# A helical minibinder against a STAS/SEC14 domain protein

The target is a STAS/SEC14 domain-containing protein from Gammaproteobacteria: MQHGLNDVELQGNLFICRPKGAFNLEGVTEYETKFAHMAATLKGQVWGILNIYHDYETGGPDVQQRIWSQFNWSANHGCDFIGFVICNPLHEFAAKQTIKGIDIKQMKTFHDEPSAFAWIEQALQEANA

The starting minibinder has 80 residues: GVDEMVAQVAERGFSQKATNQMSWALSEVKKFRAKKEREGESGEVKEDRADLRYMLRGLLADSSSSYLKEIVRRLLALAA

In silico complex, binder last:
Amino acid sequence: MQHGLNDVELQGNLFICRPKGAFNLEGVTEYETKFAHMAATLKGQVWGILNIYHDYETGGPDVQQRIWSQFNWSANHGCDFIGFVICNPLHEFAAKQTIKGIDIKQMKTFHDEPSAFAWIEQALQEANA
Amino acid sequence: GVDEMVAQVAERGFSQKATNQMSWALSEVKKFRAKKEREGESGEVKEDRADLRYMLRGLLADSSSSYLKEIVRRLLALAA
């Protein structure tokens, strides 16, 4: 049975992800095919991911490892920027650990959506100019 | 020990959220301790300790149950 739902939207070259609830592996893998299909439309472009953790309740060790693999795949397929909107110490730790060791150009955390969007939209504009 | 306490979180009727948080926190403390044993007090180990303890204190403050709080207190001691 799936636990957790990641609301994934692509606007231009920016993925906006709003994970909701506490995740199991099925919840993490449920959106992978949709994500991969959307990312294929960006071949040859620099793109980014913004994760908005307002309703995110994380997952166990298996979930965290799977999310690491998803970000690692993204970094190797054109994703240069990953942002996180965090609400608590658990979110901050998750952001830092999930991307640890991944060869990403820039990762940043924020405490509000306007700041996060401003940063990543400018970064993507400059990267694709 | 704390391993057995974490293994029983779901059986004791706590939410999936609590189960996930305790199992992940235990896993991260174990990884930290293994890294500290391997590397000693490197700059990276010191940074990892600070990050881990910040998260554990957040969990302690957020937990209302004495059972969950005791798990977190034991994890904080192991992450010293």

The site includes target loops at A22 to N24 and E57 to G60, the helix residues P61 and Q64, and a helical face where nonpolar P89, L90 and F93 lie near charged E92, K96 and the loop residue K100. Binder helix 2 runs from the glycine-containing loop to target F93, while helix 3 covers the helical face.

All structures and effects on binding here are predictions from evaluating computer-built interfaces, not measurements. Each variant is compared with its parent, the best design so far. Residues belong to the binder unless marked as the target's.

## Around target F93 and the nearby lysines

We begin in helix 3 with D to V at position 51. The aspartate rests against target F93 and forms a salt bridge with target K96. The variant is a far poorer predicted binder, and no reliable pose emerges. Valine cannot pair with lysine, so the lost charge is a likely cause.

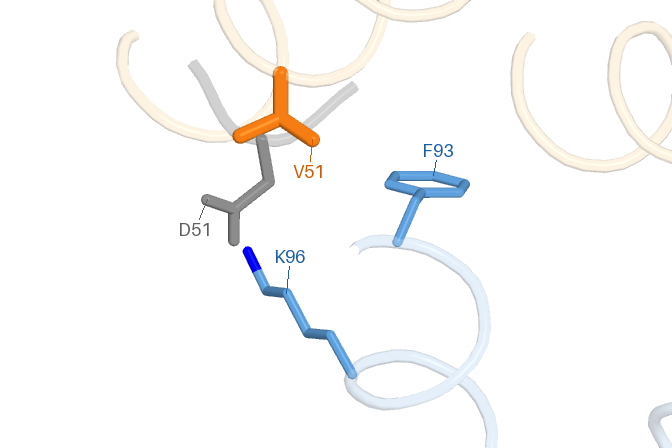
D to V at position 51 beside target F93 and K96, with the old side chain gray, the new one orange and target residues blue. In every panel, a dashed line is a polar contact in that particular model; a bond that most other predictions lack is treated as absent in the text.

The next variant combines K to P at position 35, D to N at position 51 and Y to W at position 54. In the parent, K35 sits near the like-charged target K100, D51 meets target F93 and K96, and Y54 touches target P89. The modelled interaction gets weaker. N51 and W54 keep the nonpolar contacts and E44 pairs with target K100, but the bridge to target K96 disappears. That loss or a proline in helix 2 could be responsible.

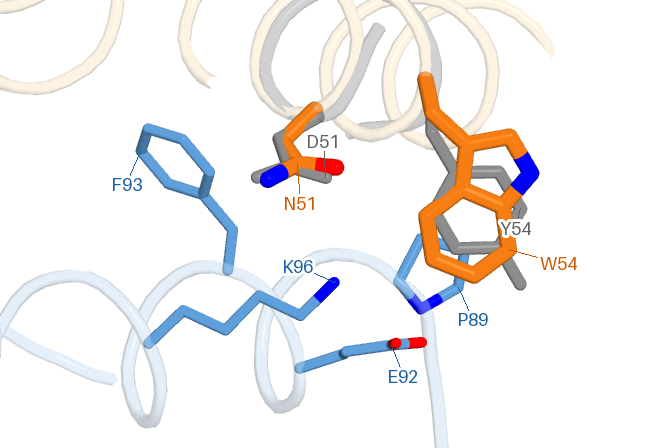
D to N at position 51 and Y to W at position 54, with target P89, E92, F93 and K96.

In helix 2, E to N at position 28 alters a side chain lying against target F93. This is expected to hurt. Asparagine still reaches the ring, so contacts alone do not explain the result; glutamate's length or charge may matter.

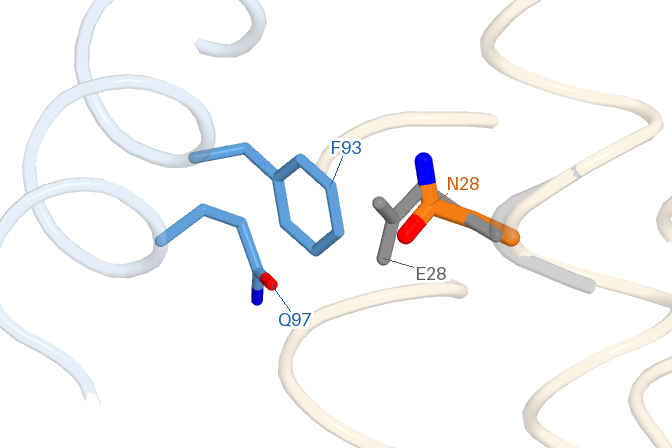
E to N at position 28, with target F93 and Q97.

## The edges of the interface

E to Y at position 44 replaces a helix 3 residue that only grazes target K100. Predicted binding is about the same, and the parent stays. Tyrosine finds no lasting partner, suggesting a peripheral position.

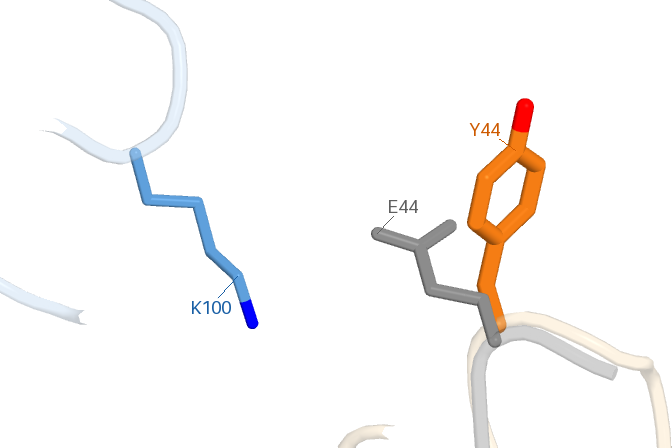
E to Y at position 44, with target K100.

At the other end, K to N at position 17 changes a helix 2 lysine that lies against target E57. The modelled interaction gets much weaker, with no dependable pose. A long, positive side chain probably suits this acidic neighbor better than a short, neutral one.

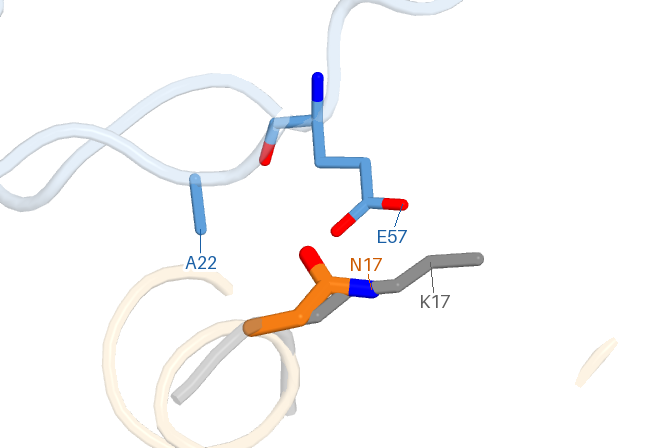
K to N at position 17, with target A22 and E57.

Three helix 2 replacements come together: Q to S at position 16, Q to R at position 21 and S to N at position 23. Q16 touches target A22, Q21 touches target L90, and S23 skims target G60 and P61. The set is expected to hurt badly. The binder cannot be placed with confidence, and no single replacement can be blamed.

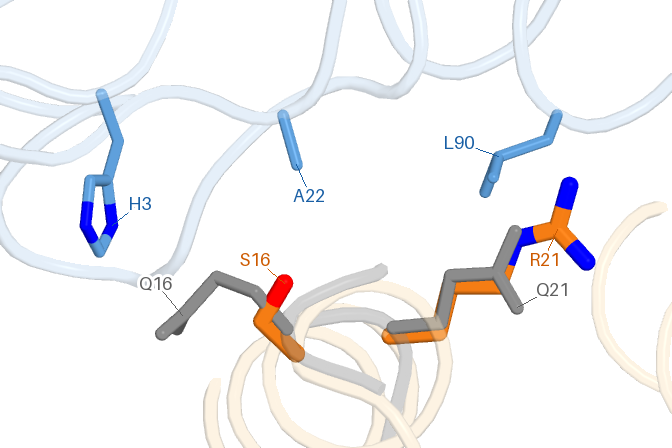
Q to R at position 21 and Q to S at position 16, with target H3, A22 and L90.

E to V at position 44 revisits the glutamate at the fringe of target K100. The modelled interaction is essentially unchanged. Like tyrosine, valine makes no stable contact, and it is not kept.

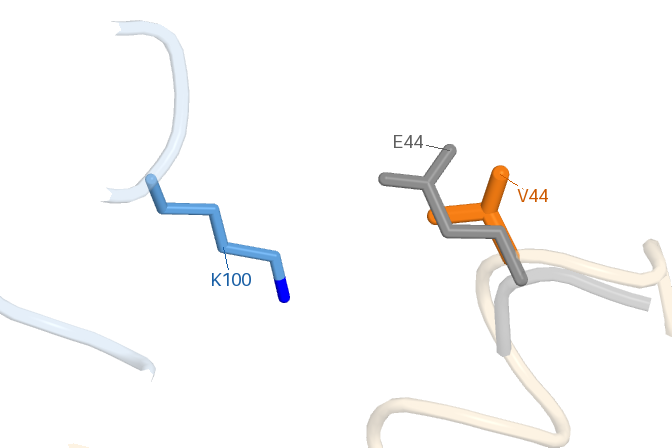
E to V at position 44, with target K100.

D to P at position 51 again replaces the partner of target F93 and K96. The result is a much poorer predicted binder without a trustworthy pose. Proline may distort helix 3, but all three replacements here remove the negative charge, which points to the salt bridge.

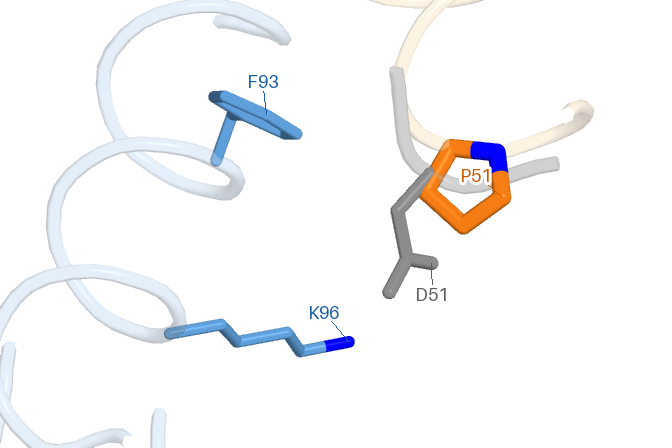
D to P at position 51, with target F93 and K96.

## Helix 2 and the target loops

Still on the starting design, consider N to I at position 20. The asparagine hydrogen-bonds to the backbone of target F23 and touches target G59. Predicted binding holds about level, so the parent remains. Isoleucine meets target A22 and G59, Q21 bonds to the backbone of target E57, and W24 rearranges its contacts. Gains and losses plausibly cancel.

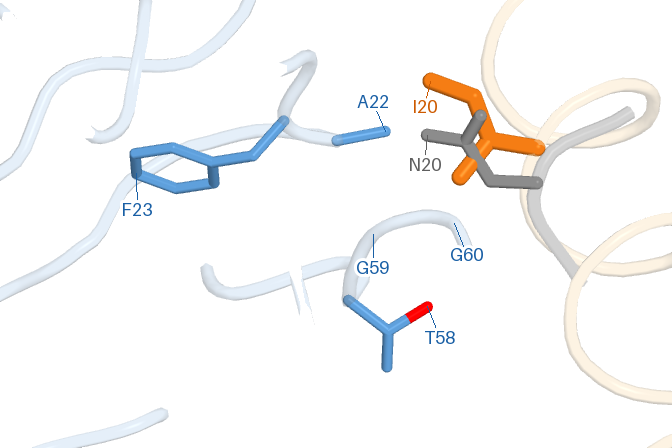
N to I at position 20, with target A22, F23 and T58 to G60.

N to W at position 20 replaces the same partner of target F23 and G59. This variant is a better predicted binder and becomes the parent. The indole spreads over target H3, A22, F23, N24 and G59. Hydrogen bonds also form from Q16 to target H3, and from Q21 to target T58 and the E57 backbone. A broad ring seems to cover loop surface that isoleucine cannot reach.

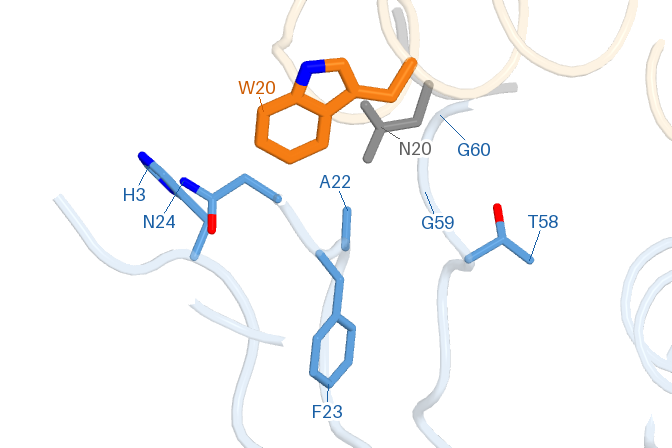
N to W at position 20, with target H3, A22 to N24 and T58 to G60.

One turn along, W to A at position 24 removes a ring contacting target T58, G60, Q64, F93 and A94. The modelled interaction gets far weaker. Alanine touches only target L90, and the binder shifts, taking Q16 and W20 away from target H3. The tryptophan probably fixes the pose by bridging the target's loop and helical face.

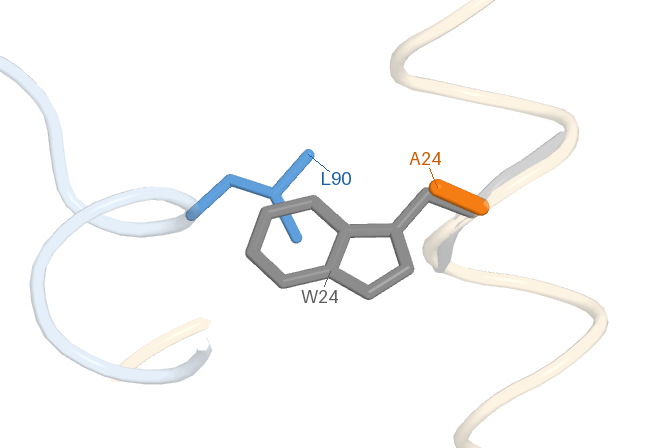
W to A at position 24, with target L90 and the parent laid onto the variant's pose.

Next come W to N at position 20, W to Y at position 24 and M to Y at position 55. W20 covers the target loops, W24 spans from target T58 to A94, and M55 rests on target L90 and F93. Together they are expected to hurt greatly. N20 bonds to the backbone of target F23 and T58, Y24 reaches only target Q64 and F93, and Y55 keeps methionine's partners. Losing both indoles is a likely cause, though the effects are not separated.

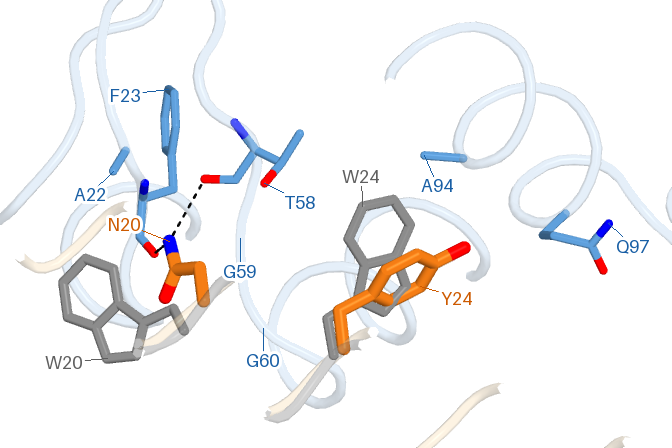
W to Y at position 24 and W to N at position 20, with target A22, F23, T58 to G60, A94 and Q97.

## The helical face and its surroundings

L to Y at position 52 enlarges a helix 3 residue touching target F93. This gives a far poorer predicted binder. Tyrosine keeps that contact, but D51 loses its own contact with the ring, and Q21 loses its bond to target T58. The extra bulk may crowd its neighbors.

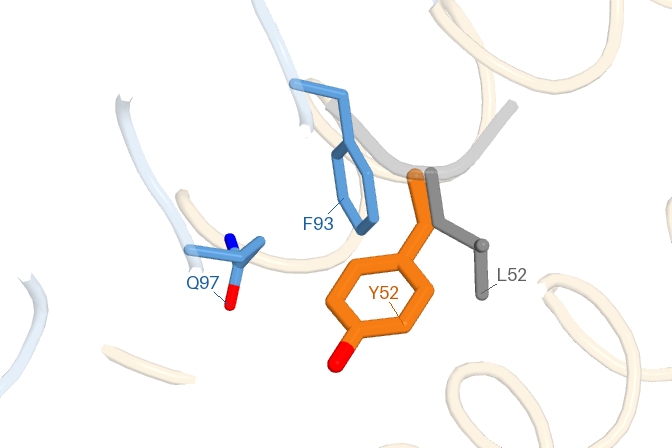
L to Y at position 52, with target F93 and Q97.

E to L at position 28 changes another neighbor of target F93. The modelled interaction gets much weaker, and no convincing pose is found. Since asparagine also does poorly, the position may need glutamate's combination of reach and charge, even beside an aromatic ring.

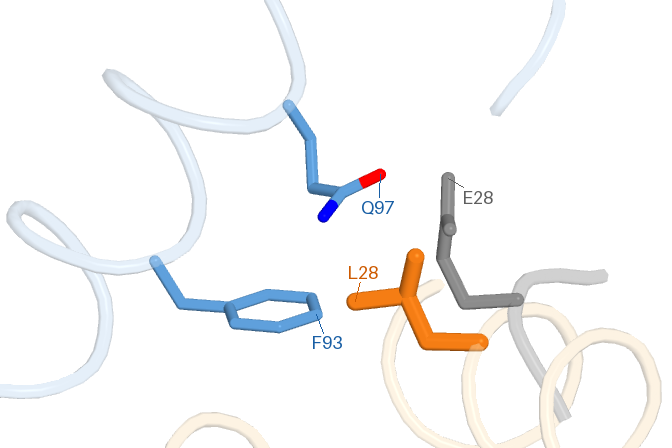
E to L at position 28, with target F93 and Q97.

Helix 3 now takes Y to K at position 54, M to Y at position 55 and G to A at position 58. Y54 touches target P89, M55 lies on target L90 and F93, and G58 hardly reaches target P89 and L90. The combination is expected to help, and all three are carried forward. K54 forms a salt bridge with target E92, Y55 keeps the same partners, and A58 settles against target P89 and L90. W24 and E28 also engage target Q97, while Q21 loses contacts. Charge pairing and closer packing may both contribute.

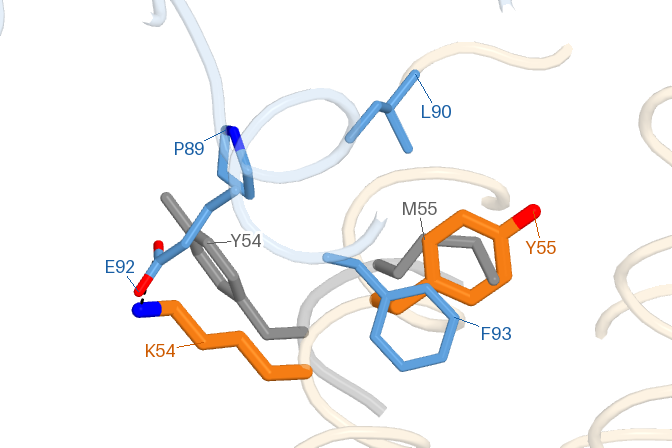
M to Y at position 55 and Y to K at position 54, with target P89, L90, E92 and F93.

Y to M at position 55 reverses one of these, at the residue on target L90 and F93. Predicted binding hardly changes, and the parent keeps tyrosine. Methionine touches the same pair, although the contacts to target Q97 vanish. The preceding gain therefore probably comes from K54, A58 or both.

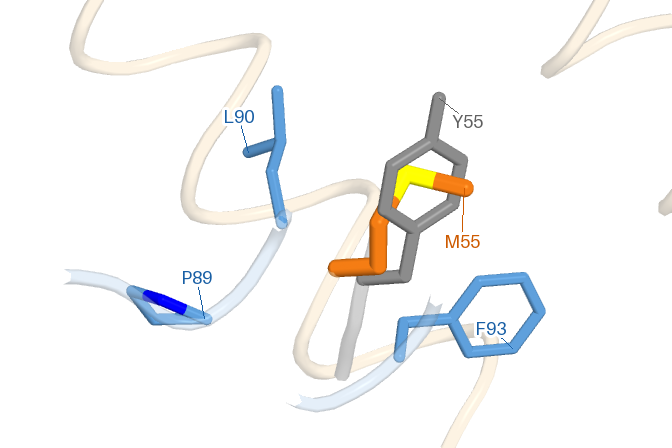
Y to M at position 55, with target P89, L90 and F93.

D to E at position 48 lengthens a helix 3 side chain that forms a salt bridge with target K100. The modelled interaction gets stronger, making this the parent. Glutamate keeps the bridge and also lies against the lysine, which is no longer close to binder K35. The extra methylene may improve packing and ease repulsion.

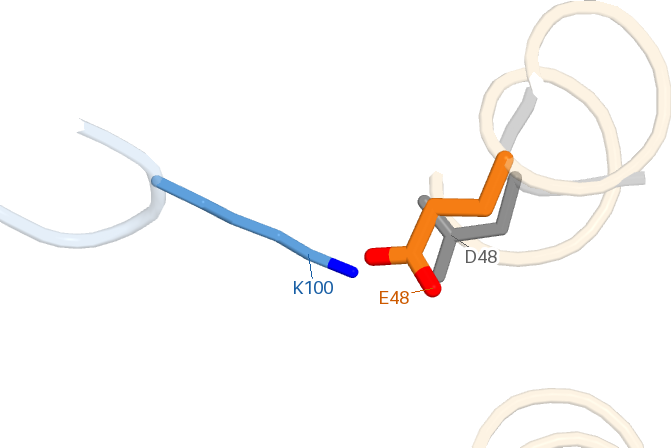
D to E at position 48, with target K100.

Another variant joins W to N at position 20, W to Y at position 24 and L to K at position 60. W20 covers the target loops, W24 contacts a patch including target T58, Q64, F93 and Q97, and L60 in helix 3 has no regular partner. It is a far poorer predicted binder. N20 regains backbone hydrogen bonds, Y24 meets only target Q64 and F93, and K60 stays off the target. The resemblance to the earlier variant lacking both indoles suggests that these bonds cannot make up for the lost surface.

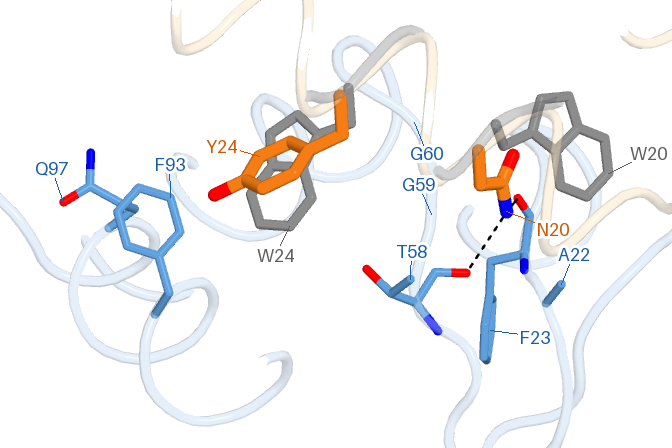
W to Y at position 24 and W to N at position 20, with target A22, F23, T58 to G60, F93 and Q97.

## The interface as a whole

The best design carries W20, E48, K54, Y55 and A58, and is a far better predicted binder than the start: GVDEMVAQVAERGFSQKATWQMSWALSEVKKFRAKKEREGESGEVKEERADLRKYLRALLADSSSSYLKEIVRRLLALAA

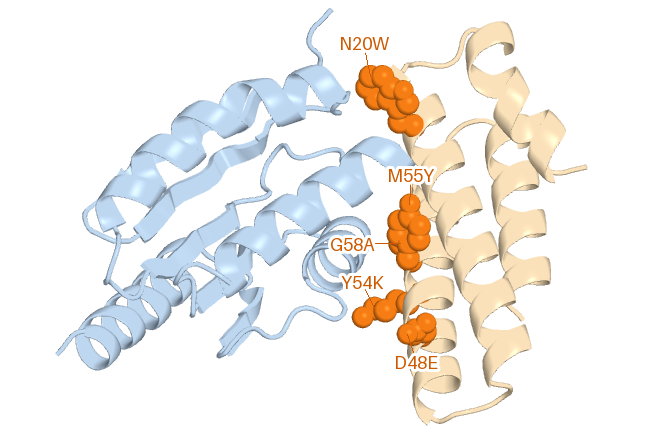
The final complex, with the target pale blue, the binder pale orange and side chains that differ from the start as orange spheres.

On helix 2, the predictions favor tryptophan at position 20 to cover the target loops, and at position 24 to bridge toward target F93. On helix 3, they favor leucine at 52 and either methionine or tyrosine at 55 against the nonpolar face.

Around this core, they favor complementary charges: K17 for target E57, E48 for target K100 and D51 for target K96. K54 opposite target E92 and A58 against target P89 and L90 are supported only jointly. Glutamate is preferred at 28, while 44 tolerates both replacements tried.

The changes to avoid, on these predictions, are shrinking the tryptophans, removing the charges at 17, 28 or 51, and putting a bulky ring at 52. Helical prolines also look risky, although their effect is never separated from other losses.